Mutating an antibody Fv against a DUF3597 family protein

The target was a DUF3597 family protein from a Verrucomicrobiae bacterium, possibly a single domain of it: MSSLHEALLEIIMTVAAPAEGGDAAPDVDAALDALVAEKGIPCEWRISIIDLLHLFDLDRTWETRLKMAKELGMTKDEIDSKGSAEINLWLLRQIFDRIVERGGKLEATLPV

The starting Fv, numbered sequentially along each chain: VH: DVQLQESGPSLVKPSQTLSLTCSVTGDSVSKRFWSWIRKFPGNRLEYMGYVSDTGSTYYNPSLKSRISITRDTSKNQYYLDLNSVTTEDTATYYCANLSLGYWGQGTLVTVSA VL: DIVLTQSPATLSVTPGNSVSLSCRASQSILSDLHWYQQKSHESPRLLIKFASDLESGIPSRFSGSGSGTDFTLSINSVETEDFGMYFCQQSFHLPLTFGGGTKLEIK

In silico complex, binder last:
């Protein structure tokens, strides 16, 4: 059964896939920026998991973000100790780390 | 029970560095996000930044490169350094964990010649 | 930065009456809005998380509602210990921001 974070990662890697069988690493920065431009919406996907989810028309409610954090291994004690902004940033780090693990090119200077 | 206590000077001269310590008891600095917030005269609150459970930091862009937040997990403390202060930095400074509702009692820092 | 605009700036009420305090965000923040009380010479006290979730130990006369851009804190049958400042705070985007506050005072 596909988890929420795995579904998000699959969509990102699909959108970033090189055209026509090139050997180049998927350029996730360029692909996501192009999608932002195409949609014409304000989107700060580099600093906001909510905006990243919105970019793909995915559910971005707190319940969904919390469920994704649990999938990615955030414990109950960690959840209880963090606010939504801290969890949002943690989620974004988890997604970006996994993009890089899957060979995606990401110019990831997270705001820490 | 978790307690946070700010300490440091109450008076700082312009152009100097404001340095504050938050001492945490009842919880571990290494396990949580810890923030600095300040309250200006006139009741305006400003979020300054945090140090995370991994030691990473976030700083409000309004403070540019003037801010540094650090921690010492062996002392169970975290710190604020604000460089090149002006009278506009006069405020009550709080250490906090916002999500759990932990706040220090606040310390007034006056920047004056 | 997300701007939170609280109204009114001051609200005068006779104990026993009910009041509502408004917080408006400059963009949608979904339900990522929290309410604090701050009495004179005290630290802020968390009342409500995520627009409507009452914090443990907070009296049930406090309630919150709203989503998107418009949020309301309600105090049913105001008591004398409720007088003080009330702030909203968003956790949708960094930097976290606070509203300008509403002062609740005795009429």
């Amino acid at each position: 059964m596909s988890s929420l974070h795995e579904a998000l990662l699959e969509i990102i890697m699909t959108v970033a896939a090189p055209a026509e069988g090139g050997d180049a690493a998927p350029d996730v920065d360029a692909a996501l920026d192009a999608l932002v431009a195409e949609k014409g919406i304000p989107c700060e996907w580099r600093i906001s998991i909510i905006d990243l989810l919105h970019l793909f028309d995915l559910d971005r409610t707190w319940e969904t973000r919390l469920k994704m954090a649990k999938e990615l291994g955030m414990t109950k004690d960690e959840i209880d100790s963090k606010g939504s902004a801290e969890i949002n940033l943690w989620l974004l780090r988890q997604i970006f780390d996994r993009i890089v693990e899957r060979g995606g090119k990401l110019e990831a200077t997270l705001p820490v | 029970d978790v307690q946070l206590q700010e300490s440091g000077p109450s008076l700082v001269k312009p152009s100097q560095t404001l340095s504050l310590t938050c001492s945490v008891t009842g919880d571990s600095v290494s396990k949580r996000f810890w923030s600095w917030i300040r309250k200006f005269p006139g009741n305006r609150l400003e979020y300054m930044g945090y140090v995370s459970d991994t030691g990473s930091t976030y700083y409000n862009p309004s403070l540019k490169s003037r801010i540094s937040i650090t921690r010492d997990t062996s002392k169970n403390q975290y710190y604020l350094d604000l460089n090149s202060v002006t009278t506009e930095d006069t405020a009550t400074y709080y250490c906090a964990n916002l999500s759990l509702g932990y706040w220090g009692q606040g310390t007034l820092v006056t920047v004056s010649a | 930065d997300i701007v939170l605009t609280q109204s009114p700036a001051t609200l005068s009420v006779t104990p026993g009456n009910s009041v509502s305090l408004s917080c408006r965000a400059s963009q949608s923040i979904l339900s990522d809005l929290h309410w604090y009380q701050q009495k004179s010479h005290e630290s802020p006290r968390l009342l409500i998380k995520f627009a409507s979730d009452l914090e443990s130990g907070i009296p049930s006369r406090f309630s919150g509602s709203g989503s998107g851009t418009d949020f309301t804190l309600s105090i049913n049958s105001v008591e004398t210990e409720d007088f003080g400042m009330y702030f909203c705070q968003q956790s949708f985007h960094l930097p976290l921001t606070f509203g300008g506050g509403t002062k609740l005072e005795i009429k």

All structures and outcomes here were predicted by a model, and none was measured in the lab.

1. The first trial was heavy F33W in CDR-H1, where the phenylalanine lay against the target's K82 and E86. Predicted affinity was far lower, and the starting Fv remained the working design. No reliable bound pose emerged, so there were no new contacts to read. The larger indole may have been hard to accommodate in the interface as it then stood.

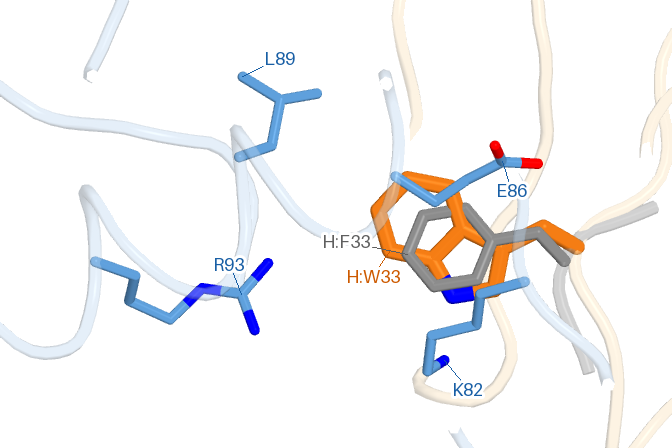
Heavy F33W near the target's K82, E86, L89 and R93, with the old side chain gray, the new one orange and target residues blue. Only one of the repeated predictions is pictured each time, with dashes for its possible hydrogen bonds; the discussion ignores those that don't recur across predictions.

2. Light D53T in CDR-L2 came with light S91E in CDR-L3. Light D53 had no stable target contact, while light S91 hydrogen-bonded to the target's S84, including through its own backbone. The pair gave higher predicted affinity and became the working design. Light T53 still made no lasting contact, and light E91 rested against the target's A85. A carboxylate may suit the exposed backbone NH groups at the start of that helix, although the trial could not separate the two mutations.

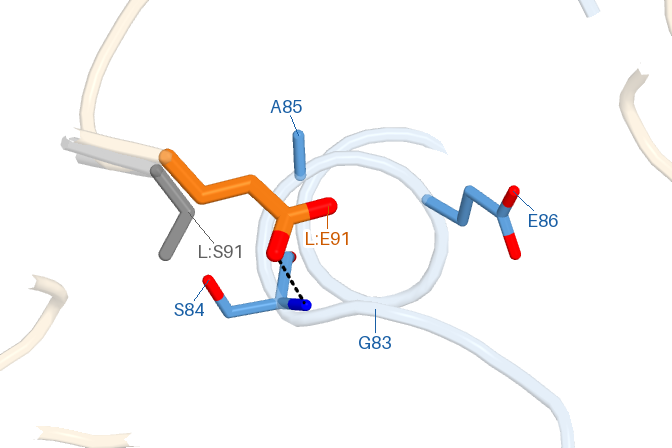
Light S91E beside the target's G83, S84, A85 and E86.

3. Heavy S99N replaced a CDR-H3 serine that sat against the target's G83. Predicted affinity came out lower, and the serine stayed. The asparagine touched the same glycine, so the contacts offered no explanation, though room for a larger side chain may have been limited.

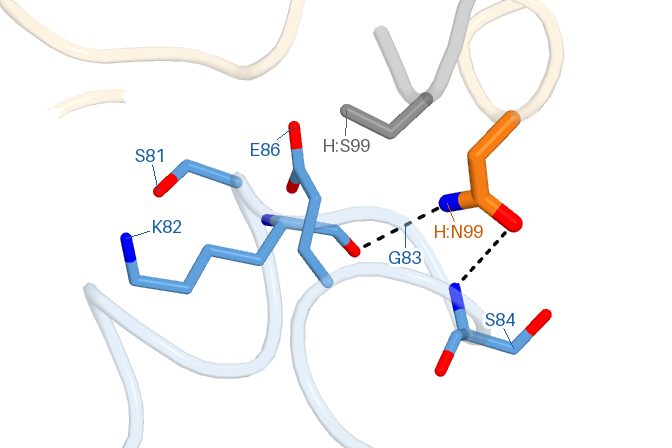
Heavy S99N with the target's S81, K82, G83, S84 and E86.

4. Next door in CDR-H3, heavy L100H changed a leucine that only grazed the target's S81. The result was much lower predicted affinity, and the mutation was dropped. The histidine hydrogen-bonded to the backbone of the target's S81 and leaned on its K82. Those gains did not account for the loss; perhaps the leucine helped support the loop.

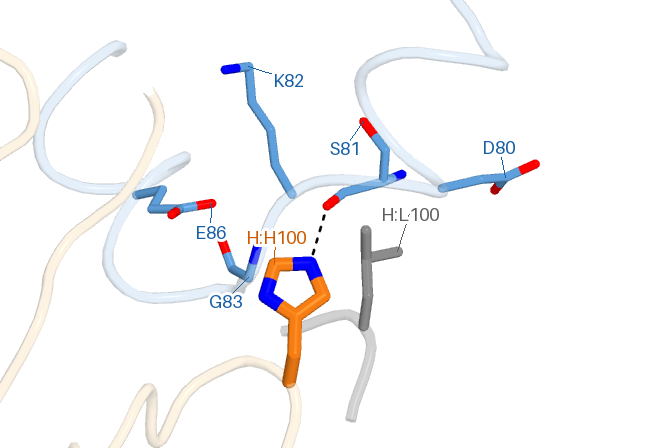
Heavy L100H alongside target residues D80 to G83 and E86.

5. This trial combined heavy Y58F, at a CDR-H2 position with no persistent contact, and light E91A, which removed the glutamate lying against the target's A85. With lower predicted affinity, the pair was not kept. The pose shifted, heavy F58 remained out of steady contact, and light A91 made a backbone-to-backbone hydrogen bond with the target's S84. Losing the glutamate was a plausible cause, but the tyrosine's hydroxyl had gone too.

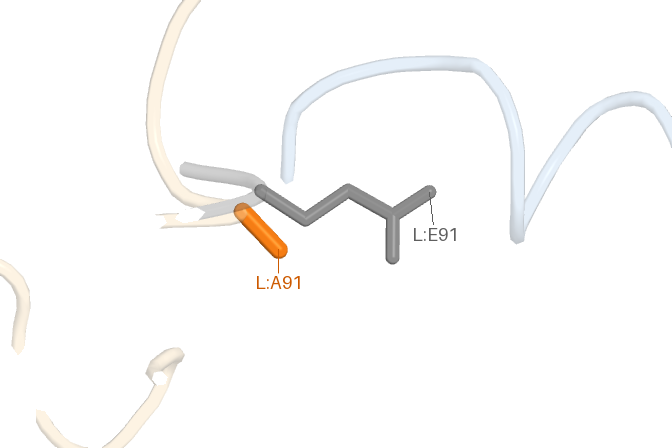
Light E91A, with the old binder overlaid on the new pose and no target residue near enough to draw.

6. Heavy S52Q in CDR-H2 was paired with light L30E in CDR-L1. The serine had no regular partner, and the leucine lay against the target's R60. Predicted affinity fell far below that of the working design, which stood. Light E30 kept the contact and added a salt bridge to that arginine, while heavy Q52 brushed the target's E86 and R93. An exposed salt bridge often gains little over hydration, and the glutamine may have been too long, but either mutation could have been responsible.

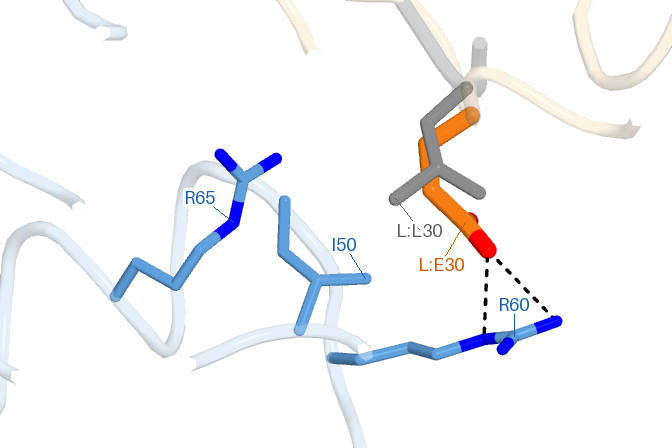
Light L30E near the target's I50, R60 and R65.

7. Heavy F33W returned, now with light F50R in CDR-L2. Heavy F33 was touching the target's E86, and light F50 its W62 and S84. Predicted affinity was higher, so both mutations joined the working design. Heavy W33 spread across the target's E86, L89 and V112, and light R50 stayed on its W62, where a cation can pair well with the aromatic ring. Heavy Y50 now met the target's P111, heavy T54 hydrogen-bonded to its V112 backbone, and heavy S99 to its E86. The tryptophan's value seemed to depend on context: since trial 1, light positions 50, 53 and 91 had all changed, possibly letting it reach the target's C-terminal tail.

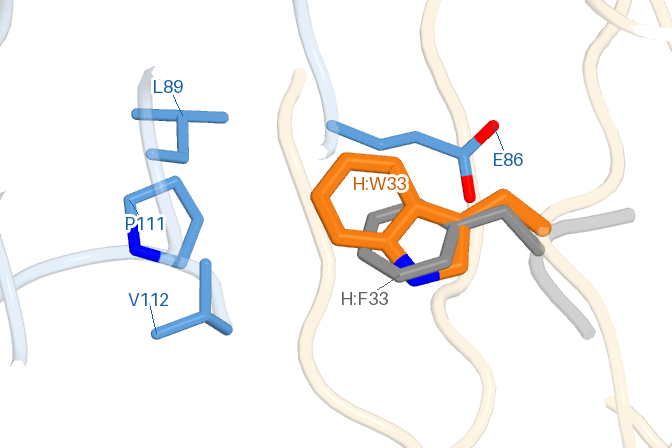
Heavy F33W among the target's E86, L89, P111 and V112.

8. Light E91A was then tried alone. By now the glutamate lay along the target's G83, S84 and A85, hydrogen-bonding to the S84 side chain and the backbones of S84 and A85. Predicted affinity was far lower, and the glutamate was retained. The model could not settle on a pose. Together with trial 5, this suggested that light E91 anchored the Fv at the start of the helix through bonds a methyl group could not supply.

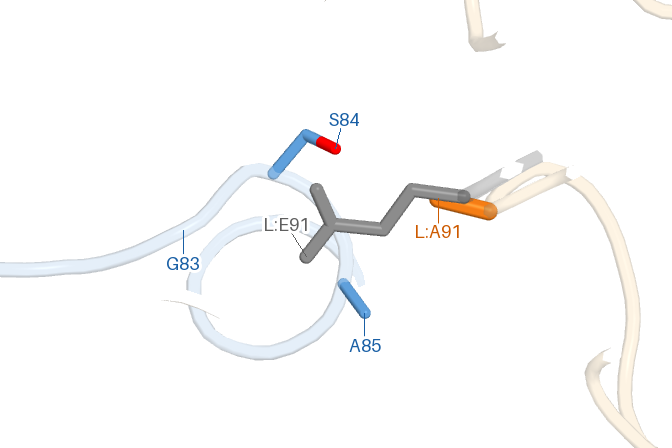
Light E91A next to the target's G83, S84 and A85.

9. Heavy S99H was made with light D32G in CDR-L1. The serine touched the target's K82 and hydrogen-bonded to its E86, and the aspartate formed a salt bridge with its R65. This variant had lower predicted affinity and was set aside. Heavy H99 lay along the target's S81 to G83 and bonded to its D80 and K82 backbones, but light G32 held nothing. Heavy D53 gained a salt bridge to the target's K82, while heavy T54 let go of its V112. The new bonds apparently did not repay the lost ones, though the cost could not be divided between the mutations.

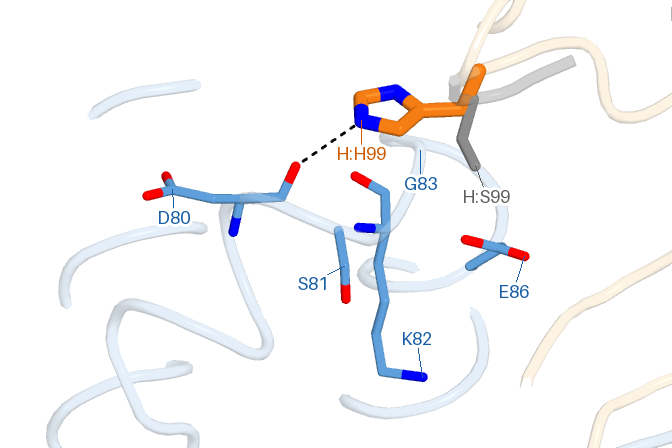
Heavy S99H beside target residues D80 to G83 and E86.

10. Heavy W33H and heavy S99W changed the residue covering the target's E86, L89 and V112 and the one contacting its K82 and E86. Predicted affinity ended up much lower, and neither was adopted. In a shifted pose, heavy H33 met the target's K82 and E86, and heavy W99 its K82 and G83. Heavy Y50 and T54 lost the tail. Heavy D53 paired with the target's K82 but neared its like-charged E78, as light R50 neared its R65. Lost hydrophobic contact and charge repulsion probably both contributed.

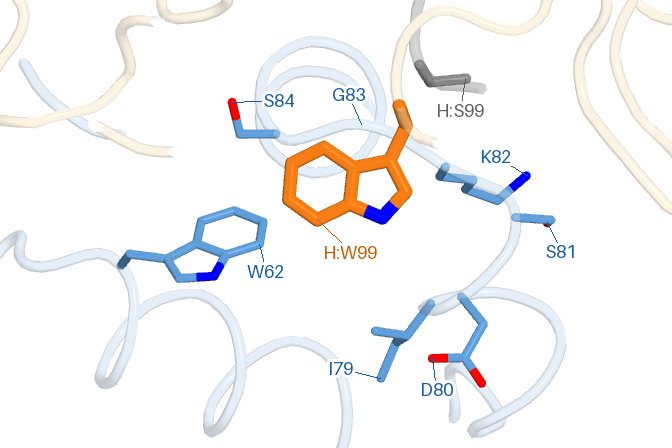
Heavy S99W with the target's W62 and residues I79 to S84.

11. Heavy Y58E replaced a tyrosine that had come to rest on the target's P111. The working design stayed, because predicted affinity was far lower. The glutamate still touched that proline and heavy S56 gained a bond to its backbone, but heavy Y50 and T54 lost their hold on the tail. Proline stacks well on aromatic rings, and a carboxylate was probably a poor substitute.

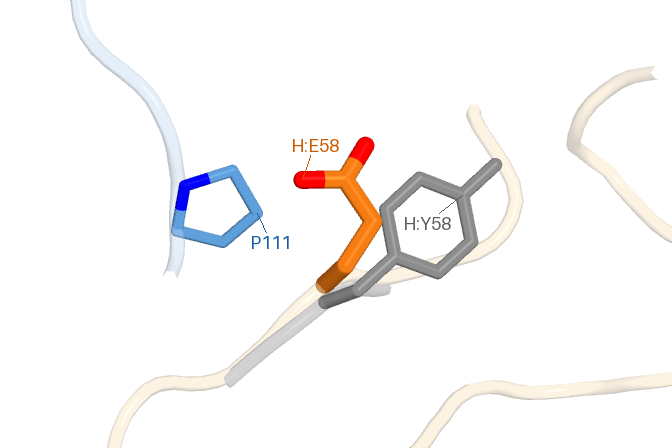
Heavy Y58E and the target's P111.

12. Heavy S52G removed a side chain that just skimmed the target's V112. Much lower predicted affinity followed, so the serine was kept. The glycine made no steady contact, heavy W33 moved from the target's L89 and V112 to its K82, and heavy Y50 lost its bond to the target's P111 backbone. The serine may have mattered mainly by holding CDR-H2 in shape.

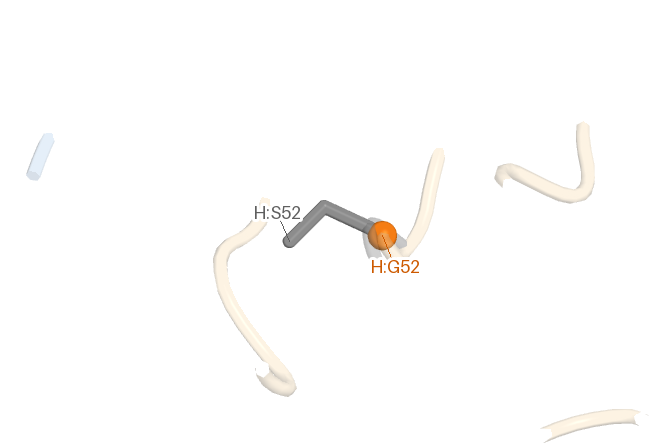
Heavy S52G, shown with the old binder placed on the new pose and no target residue within drawing range.

13. Heavy S52L put a larger residue in place of the same serine at the edge of the target's V112. Predicted affinity was again far lower, and the working design was unchanged. The leucine reached the target's L89 and V112, but heavy W33 lost that valine and heavy Y50 lost its backbone bond to the target's P111. Glutamine, glycine and leucine had all appeared in poorer variants, suggesting that this position suited a small polar side chain.

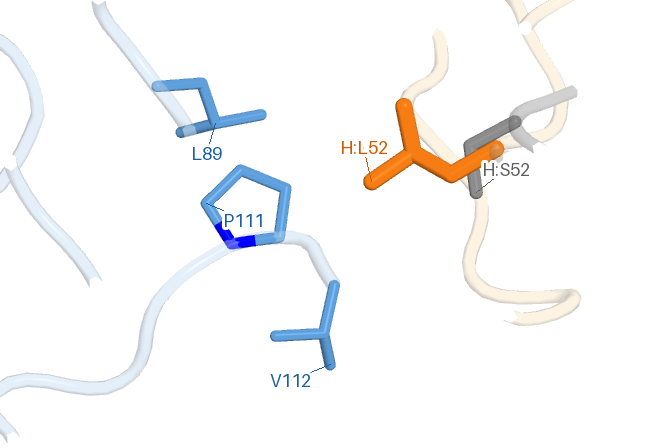
Heavy S52L near the target's L89, P111 and V112.

14. Heavy T54W and heavy S56Y enlarged two CDR-H2 residues that both touched the target's V112 and hydrogen-bonded to its backbone; the serine also touched its P111. The pair had far lower predicted affinity and was discarded. Heavy W54 only brushed the target's R93 and L110, and heavy Y56 lay on its L110 and P111. Heavy W33 and Y50 lost their tail contacts. The rings likely displaced a tail that the small hydroxyl side chains had accommodated.

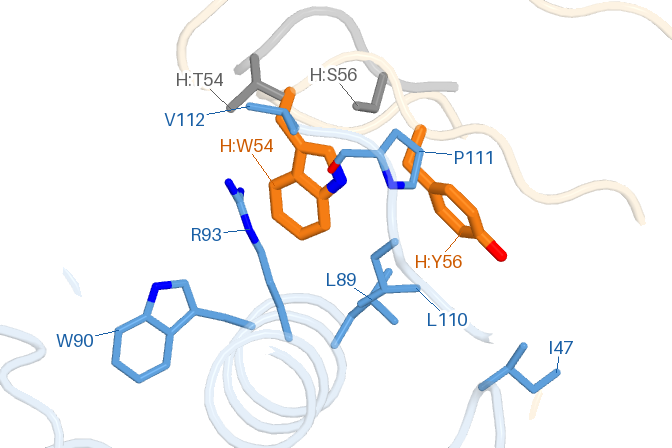
Heavy S56Y and T54W with the target's I47, L89, W90, R93 and L110 to V112.

15. Heavy R32L in CDR-H1 came with light H93I in CDR-L3. The arginine hardly reached the target's S81, whereas the histidine hydrogen-bonded to its S48 and D51. Predicted affinity was much lower, and both were left behind. Heavy L32 settled on the target's S81 and light I93 on its I47, while light E91 lost a bond to its S84. Trading hydrogen bonds for nonpolar contact may have been costly, though neither mutation was tested alone.

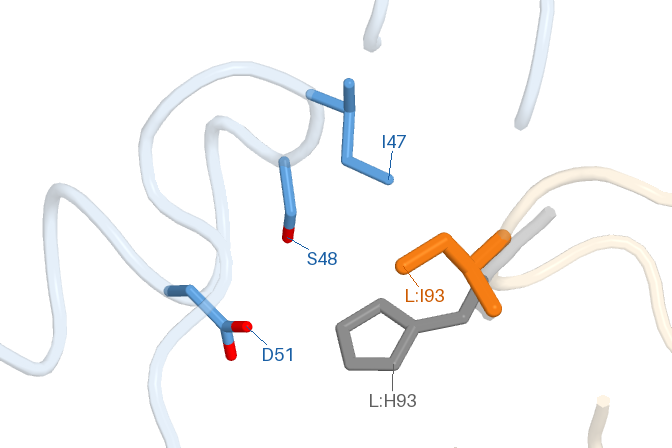
Light H93I beside the target's I47, S48 and D51.

16. Heavy G101D added a side chain at a CDR-H3 position with no stable target contact. Predicted affinity was far higher, making this the working design. The aspartate itself only grazed the target's S81. Elsewhere, the target's R93 gained contact with heavy W33, a salt bridge with heavy D53 and a hydrogen bond with heavy T54. Heavy W33 left the target's E86, heavy Y50 stopped packing on its P111, and heavy T54 released its V112 backbone. The benefit was probably indirect, perhaps from a less flexible CDR-H3 that changed how the heavy chain sat.

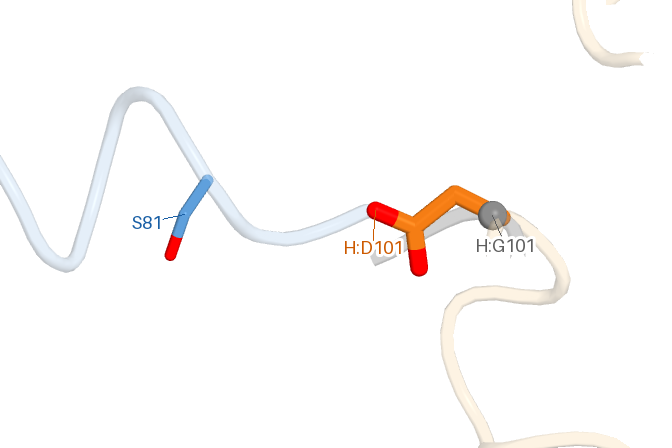
Heavy G101D near the target's S81, with the old binder superimposed on the new pose.

17. Heavy Y50V and heavy D53Y both altered CDR-H2. The tyrosine lay on the target's L89 and hydrogen-bonded to its P111 backbone, and the aspartate paired with its R93. Predicted affinity was far lower, so the pair was rejected. Neither new residue held a contact, and heavy W33 and T54 also lost the target's R93. Heavy R32 gained a salt bridge to the target's E86, which evidently did not compensate. The valine was probably too short, and the new tyrosine lacked the charge to pair with arginine.

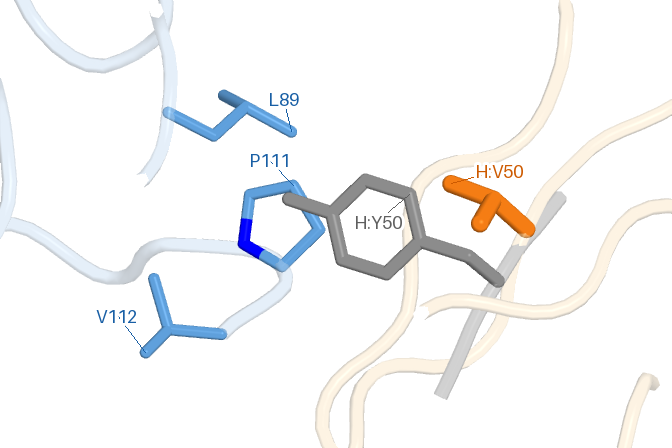
Heavy Y50V with the target's L89, P111 and V112.

The best design overall came from trial 16, carrying heavy F33W and G101D and light F50R, D53T and S91E. Its interface was modelled with confidence, and its predicted affinity was far higher than at the start.

The final sequences: VH: DVQLQESGPSLVKPSQTLSLTCSVTGDSVSKRWWSWIRKFPGNRLEYMGYVSDTGSTYYNPSLKSRISITRDTSKNQYYLDLNSVTTEDTATYYCANLSLDYWGQGTLVTVSA VL: DIVLTQSPATLSVTPGNSVSLSCRASQSILSDLHWYQQKSHESPRLLIKRASTLESGIPSRFSGSGSGTDFTLSINSVETEDFGMYFCQQEFHLPLTFGGGTKLEIK

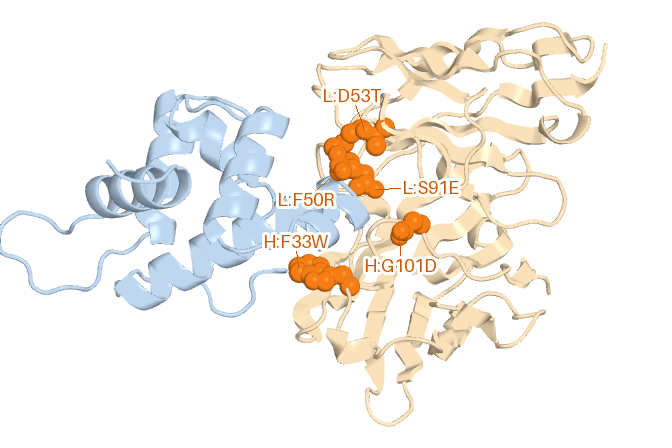
The final complex, with the target pale blue, the binder pale orange and side chains that differ from the start as orange spheres.

For this target, the predictions favored a glutamate at light 91 to hydrogen-bond at the start of the helix bearing the target's S84 and A85. They favored large aromatics at heavy 33 and 50, over the target's L89 and tail, with the tryptophan tolerated only alongside the light-chain changes, and tyrosine at heavy 58. Small polar residues did best at heavy 52, 54, 56 and 99, and leucine followed by aspartate at heavy 100 and 101.

Around that core, the favored design set aspartates at heavy 53 and light 32 against the target's R93 and R65, arginine at light 50 against its W62, and histidine at light 93 against its D51. The predictions argued against crowding CDR-H2 or heavy 99, shortening light 91, and accepting a new local contact at the expense of its neighbors' hold on the target.